Client: The target is a DUF1573 domain-containing protein from Bacteroidota: MKKLLFTLSLLGLLLSAGLSHGQNVVPVASASPAKAAVINFKATTHDFGKIKMGAPVTAEFTFTNTGNAPLSITSVAPSCGCTVSSYTQEPVLPGKKGFIKATYNAKNPGVFNKSIAVTANTTAQNMQLFIKGEVVN

The starting antibody Fv, numbered sequentially along each chain, is: VH: EVQLVQSGAEVKKPGSSVKVSCKASGGSFSMRAYSWVRQAPGQGLEWMGVILPIIDTANYAQKFQGRVTITADESTSTAYMELSSLRSEDTAVYYCARRGRGTRALAYWGQGTLVTVSS VL: NFMLTQPHSVSESPGKTVTISCTRSSGAELNNKVQWYQQRPGSAPTTVIYEDTNRPSGVPDRFSGSIDSSSNSASLTISGLKTEDEADYYCQSNVNSPFNMVFGGGTKLTVL

Predicted complex (target, then binder):
Amino acid sequence: MKKLLFTLSLLGLLLSAGLSHGQNVVPVASASPAKAAVINFKATTHDFGKIKMGAPVTAEFTFTNTGNAPLSITSVAPSCGCTVSSYTQEPVLPGKKGFIKATYNAKNPGVFNKSIAVTANTTAQNMQLFIKGEVVN
Amino acid sequence: EVQLVQSGAEVKKPGSSVKVSCKASGGSFSMRAYSWVRQAPGQGLEWMGVILPIIDTANYAQKFQGRVTITADESTSTAYMELSSLRSEDTAVYYCARRGRGTRALAYWGQGTLVTVSS
Amino acid sequence: NFMLTQPHSVSESPGKTVTISCTRSSGAELNNKVQWYQQRPGSAPTTVIYEDTNRPSGVPDRFSGSIDSSSNSASLTISGLKTEDEADYYCQSNVNSPFNMVFGGGTKLTVL
């Protein structure tokens, strides 16, 4: 049992870039988490309610990079009748915010639920935003 | 002041490859997107692809997918475009260009590199 | 596929006004901003309009950009034409990504 030497070495070696030692544990662990961007939307659905036919409407989806690496939006794919009118162009640093604005053309009457597929340099899979409402005349 | 300086003109044979460099100065290299745009003699501008060095991601125009490779070396602030299986119709001036801050516009252009493909 | 169509050439006299059109091939993508580039012979392109209507510093205010959503088109207007404006002009936009670009075929402006 090398408890004594192990504990002292662990504390001494942190400054020397040496080995970890000392706690009974497992990994001193300390590897930082792998560098990853994480996109965290404040909300992923926007409901316009009832809207006037022929009058386009726009929703803003805000997000924060809650990861530890720069985040970039690499693709946006709106469904038919919906467009992405603007979105954050520059990389979003850790802790900073970005946005995606989606516009619905309101040309067809009735209930709608349109999606926007978002891709970024994150480990997250299929990220989707939704806009919904009802076009009335 | 942002400057993009490209490697010199090249003469290549059909079936070979060419690798053009684009050295950037005067700004954050890794945070900016770099496009490659070519122009055949007497023809218009043709977008080939783009790299964003900070996420090491390149996108290519469909026409060039499989023949073009765009890379970046952050340690030298240099972007590269390599085009393989060269044909005579690949004779063109090849430009690197960088987006301006906060815009989709290609605000900064290299001087261009003439690549001539002939037997 | 998304395309940008420009007239092949336009001409006009010094002091007059010319407008160069850029028409999108598919339904309007309201998020697809249009850039305009000037290219003089033997030179790299330079930006004269970005994000539909904005002029970079150093570009004369006789250059203006506009959008017509109803016709799904953009226009570059050059008033008070000078012989130095003789160049090729390209519109450019993006498709489904801030990085993927499409150029128009270019318009040769002749100032006679």

Consultant: Every structure and outcome here is predicted, not measured.

Client: Are heavy-chain p.Arg99Gly, p.Gly100Glu and p.Arg101Lys, together with light-chain p.Phe99Tyr, likely to make the binder stickier?

Consultant: No, predicted binding is about unchanged, so the starting design stays. In CDR-H3, removing Arg99 costs a hydrogen bond to the target's Gln89 backbone and Glu100 finds no lasting partner, but Lys101 rests against target Glu90. Light-chain Tyr99 still meets target Thr74 and adds a hydrogen bond to Ser72. Gains and losses may cancel.

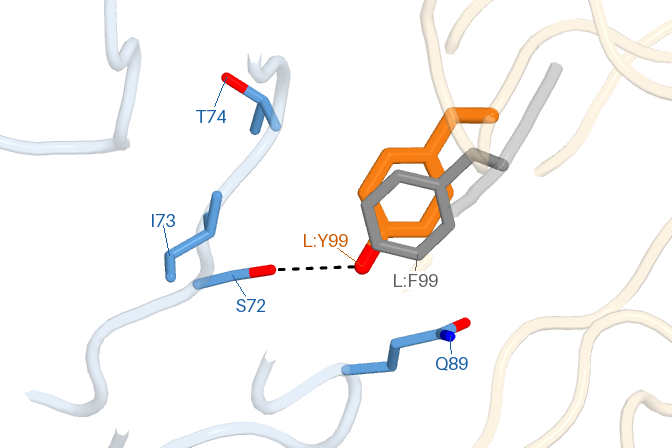
Light-chain p.Phe99Tyr, with the old side chain gray, the new one orange, and target Ser72, Ile73, Thr74 and Gln89 blue. Only one of the repeated predictions is pictured each time, with dashes for its possible hydrogen bonds; the text counts only contacts that most of the models share.

Client: Is the light-chain p.Asn31Gln variant a stronger binder?

Consultant: No, it is predicted to bind about as well and is not kept. In CDR-L1, Asn31 pairs backbone to backbone with target Val84 and lies against Val84 and Ser85. The longer glutamine leans on target Thr83 instead, apparently an even trade.

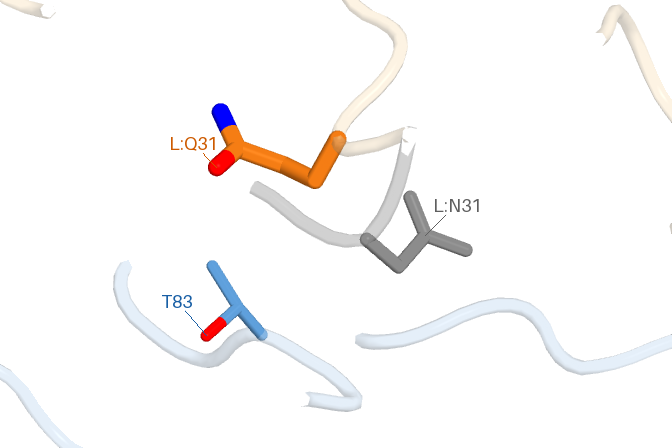
Light-chain p.Asn31Gln by target Thr83, with the old binder overlaid on the new pose.

Client: What happens to binding if we go with heavy-chain p.Arg101Tyr?

Consultant: Little change is expected, so the starting design stands. The binder shifts its position, but tyrosine, like arginine, only grazes target Glu90.

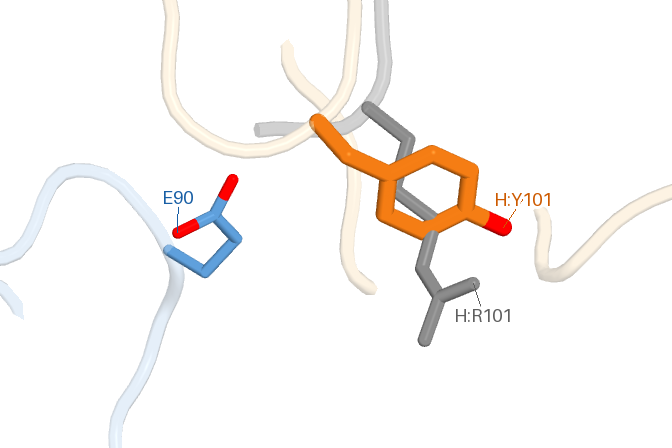
Heavy-chain p.Arg101Tyr near target Glu90.

Client: I'm thinking about light-chain p.Ser97Gly. Worth it?

Consultant: Probably, yes. A large gain is predicted, making this the best design so far. Ser97, in CDR-L3, hydrogen-bonds to the target's Thr74 backbone, whereas glycine merely brushes Val76 and Tyr87. Elsewhere, though, light-chain Asn96 now meets target Ala77, and heavy-chain Ile55 reaches target Ser72. Glycine's flexibility may let this version of the loop settle more comfortably.

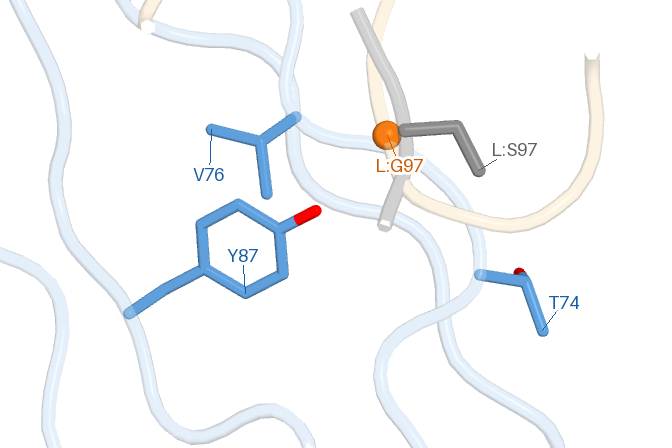
Light-chain p.Ser97Gly with target Thr74, Val76 and Tyr87.

Client: Is it true that light-chain p.Phe99Asn would leave binding unaffected?

Consultant: No, predicted binding drops, so Phe99 stays. Its ring in CDR-L3 sits against target Thr74, while the smaller, polar asparagine holds no stable contact. Heavy-chain Ile55 also leaves target Ser72, and two hydrogen bonds disappear: heavy-chain Arg99 to target Gln89, and light-chain Asn96 to target Ser75. The ring may steady the surrounding interface.

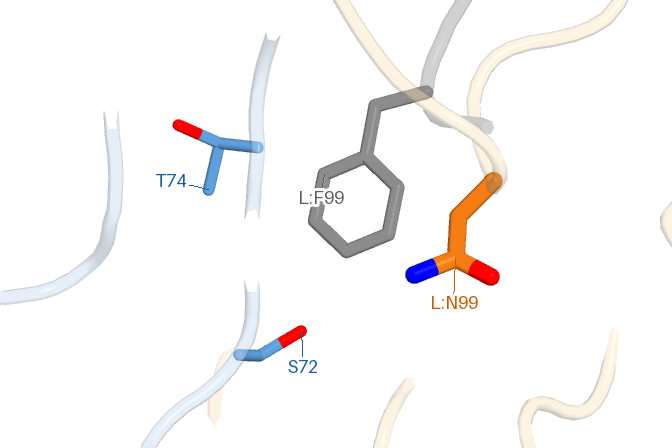
Light-chain p.Phe99Asn beside target Ser72 and Thr74.

Client: Does light-chain p.Asn96His make the binder stick better?

Consultant: No, modelled binding stays roughly where it is, and Asn96 remains. Both residues touch target Ala77 and use their backbone to hydrogen-bond with target Ser75 and Val76, which probably explains why the side chain matters little.

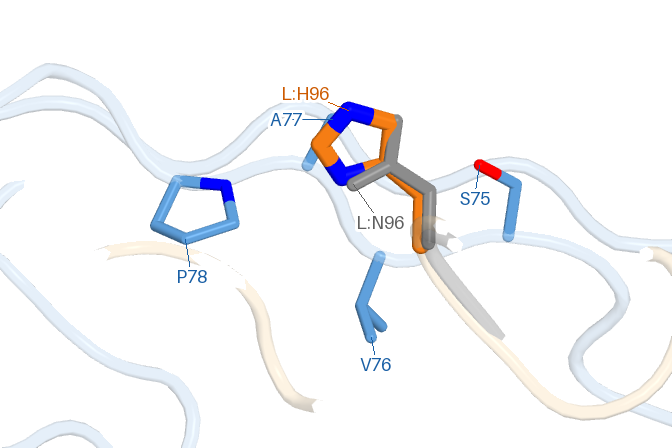
Light-chain p.Asn96His along target Ser75, Val76, Ala77 and Pro78.

Client: Are heavy-chain p.Leu52Tyr, p.Ile55His and p.Gly102Tyr, plus light-chain p.Phe99Leu, likely to make it stickier?

Consultant: No, it is predicted to be far less sticky, and none is kept. Beforehand, in CDR-H2, Leu52 meets target Pro91, and Ile55 meets target Ser72 and Asn121. The backbone of Gly102 in CDR-H3 bonds to target Glu90, and light-chain Phe99 covers target Thr74. The variant cannot be placed reliably on the target, so its contacts are unknown, and this round isolates no single cause.

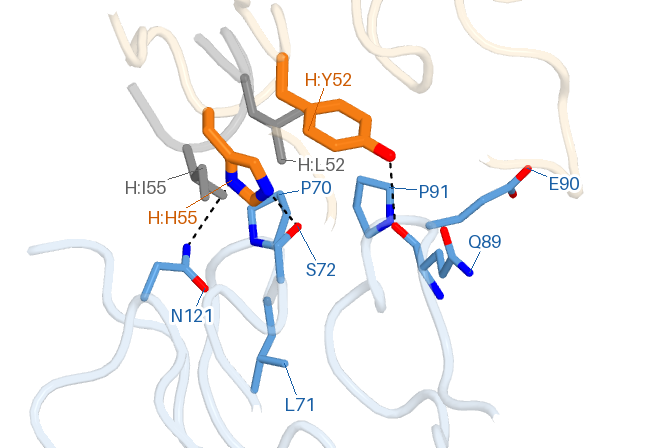
Heavy-chain p.Ile55His and p.Leu52Tyr with target residues including Pro70, Ser72, Pro91 and Asn121.

Client: Is the variant with heavy-chain p.Thr57Ile and p.Arg101Tyr and light-chain p.Val95Asp and p.Gly97Ser a stronger binder?

Consultant: Yes, it is predicted to be stronger, and all four swaps enter the best design so far. The pose moves, and Ile57 in CDR-H2 reaches target Phe6, where threonine has no regular partner. Heavy-chain 101 still only skims target Glu90, and light-chain 95 has no lasting contact either way.

Light-chain Ser97 restores the bond to the target's Thr74 backbone, while neighboring Asn96 gains packing against target Val76 and loses its bond to Ser75. No swap can take the credit alone. Given glycine's earlier advantage, serine may suit the new pose or simply be carried by the others.

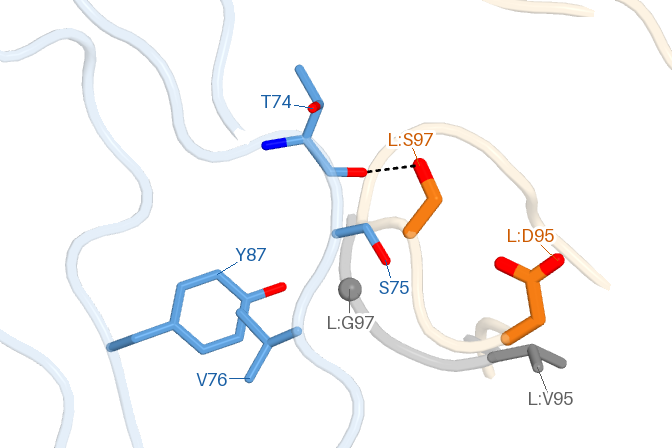
Light-chain p.Gly97Ser and p.Val95Asp with target Thr74, Ser75, Val76 and Tyr87.

Client: What happens if we go with heavy-chain p.Leu52Tyr alone?

Consultant: Predicted binding gets much weaker, so Leu52 stays. Leucine fits against target Pro91, while the tyrosine variant has no dependable pose. The larger, rigid ring may not fit there, which could also contribute to the earlier combined loss.

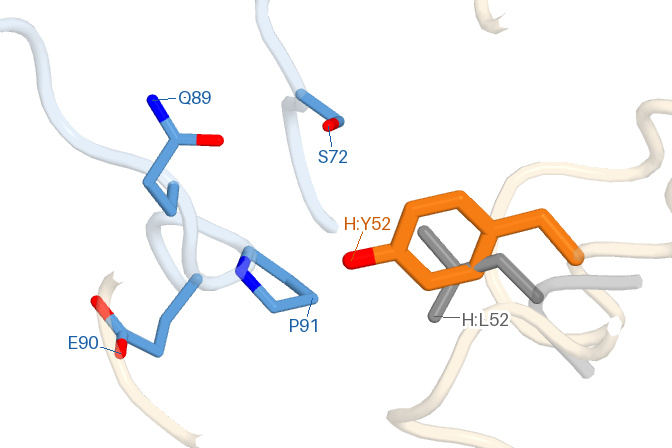
Heavy-chain p.Leu52Tyr near target Ser72, Gln89, Glu90 and Pro91.

Client: I'm considering heavy-chain p.Met31Ser and p.Ile55Val with light-chain p.Asn96His and p.Pro98Asn. Worth it?

Consultant: Not for binding; no real change is expected, and the set is dropped. In the light chain, Pro98 rests on target Thr74, whereas Asn98 also hydrogen-bonds to the target backbone at Ile73, Thr74 and Gln89. His96 adds contacts with target Ser75 and Pro78.

In the heavy chain, Val55 keeps isoleucine's partners, but Ser31 in CDR-H1 gives up methionine's packing against target Pro91 and Leu93. Hydrogen bonds from heavy-chain Arg99 and light-chain Ser97 also go. These losses plausibly offset the gains.

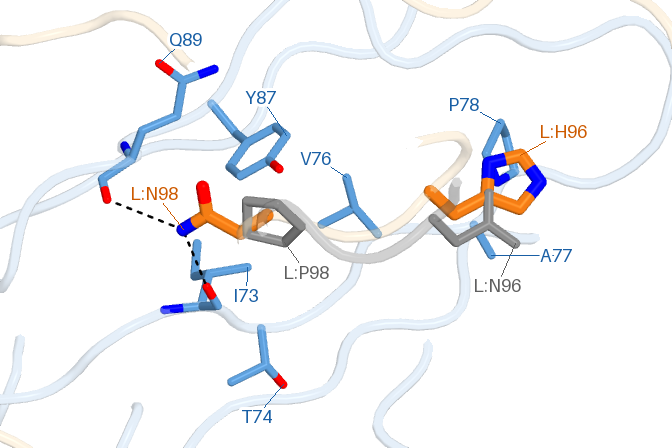
Light-chain p.Asn96His and p.Pro98Asn with target residues including Ile73, Thr74, Val76, Pro78 and Gln89.

Client: Is it true that heavy-chain p.Gly102Ser would leave binding unaffected?

Consultant: No, computed binding falls, and glycine is retained. The backbone bond to target Glu90 survives, and light-chain Glu29 gains a hydrogen bond to target Asn105. However, heavy-chain Ile55 and Arg104 lose their packing against target Ser72 and Gln89, respectively. Even a small side chain may disturb how the loop sits.

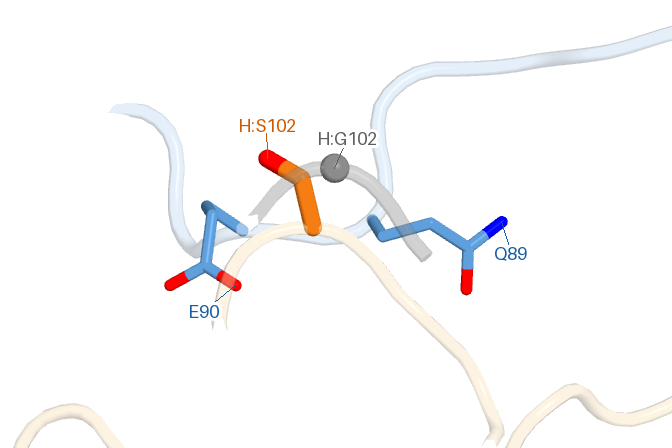
Heavy-chain p.Gly102Ser beside target Gln89 and Glu90.

Client: In your view, does heavy-chain p.Gly102Leu make the binder stick better?

Consultant: No, it makes predicted binding much worse, so Gly102 stays. Again the bond to target Glu90 persists and heavy-chain Ile55 leaves target Ser72. Those contacts don't explain the size of the drop, though a penalty that grows from serine to leucine suggests limited room.

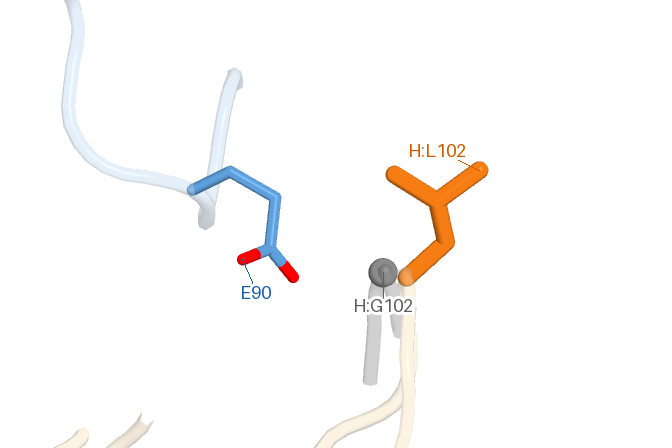
Heavy-chain p.Gly102Leu by target Glu90, with the old binder overlaid on the new pose.

Client: Is light-chain p.Ala28Asn likely to make the binder stickier?

Consultant: Yes, it is predicted to be stickier and becomes the best design so far. Ala28 in CDR-L1 has no consistent contact, and asparagine only brushes target Thr83. The benefit may be indirect: light-chain Leu30 now presses against that threonine, and Asn31 gains a hydrogen bond to the target's Val84 backbone.

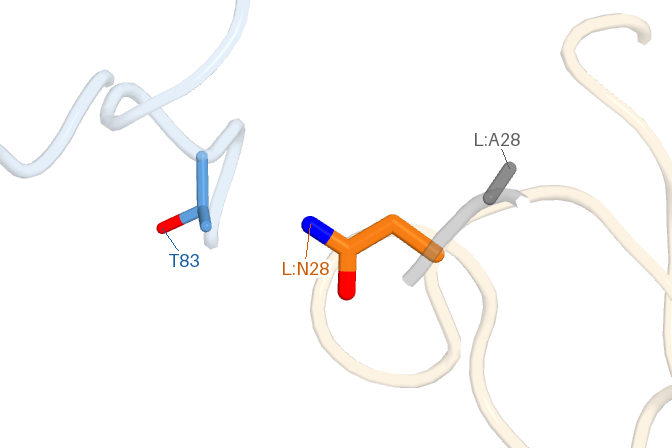
Light-chain p.Ala28Asn by target Thr83, with the old binder overlaid on the new pose.

Client: Is the light-chain p.Phe99Ile variant a stronger binder?

Consultant: No, it is predicted to be far weaker and is set aside. Isoleucine, like asparagine, loses phenylalanine's contact with target Thr74. Being hydrophobic seems insufficient without the ring's reach and flat shape, although this lost contact doesn't explain why the fall is so steep.

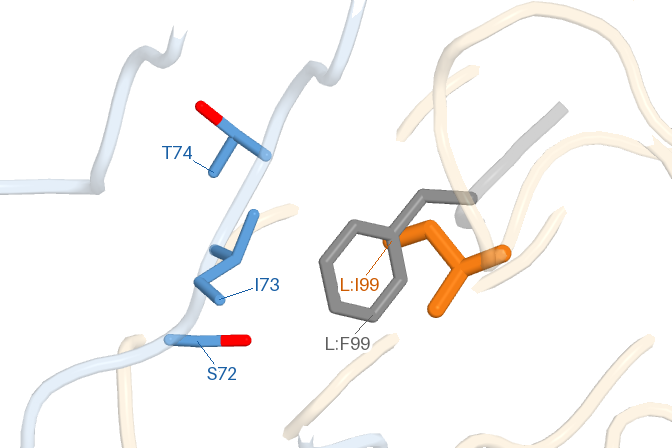
Light-chain p.Phe99Ile with target Ser72, Ile73 and Thr74.

Client: Which design comes out best overall?

Consultant: The one carrying heavy-chain p.Thr57Ile and p.Arg101Tyr with light-chain p.Ala28Asn and p.Val95Asp, and with light-chain 97 back at serine. It is predicted to bind far better than the start: VH: EVQLVQSGAEVKKPGSSVKVSCKASGGSFSMRAYSWVRQAPGQGLEWMGVILPIIDIANYAQKFQGRVTITADESTSTAYMELSSLRSEDTAVYYCARRGYGTRALAYWGQGTLVTVSS VL: NFMLTQPHSVSESPGKTVTISCTRSSGNELNNKVQWYQQRPGSAPTTVIYEDTNRPSGVPDRFSGSIDSSSNSASLTISGLKTEDEADYYCQSNDNSPFNMVFGGGTKLTVL

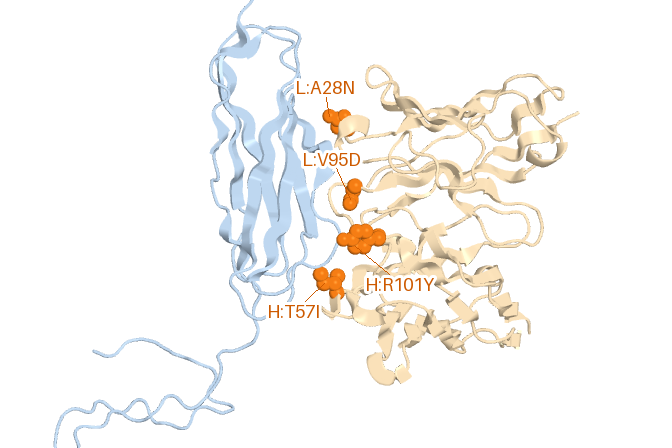
The final complex, with the target pale blue, the binder pale orange and side chains that differ from the start as orange spheres.

Client: What does this target want from a binder?

Consultant: The predictions favor nonpolar, nonaromatic side chains against the target's loops. Heavy-chain Met31, Leu52, Ile54 and Ile55 together cover target Pro70, Ser72, Pro91, Leu93 and Asn121. Along the target's strands, they favor hydrogen bonds to backbone: light-chain Asn31 to Val84, Lys33 to Ser85, Asn96 to Val76 and Ser97 to Thr74, although that last bond's value is uncertain.

They also favor an aromatic ring at light-chain 99, asparagine at light-chain 28 and glycine at heavy-chain 102. Light-chain 31 and 96 and heavy-chain 101 tolerate the swaps tried. They argue against tyrosine at heavy-chain 52, adding a side chain at heavy-chain 102, and removing the ring at light-chain 99.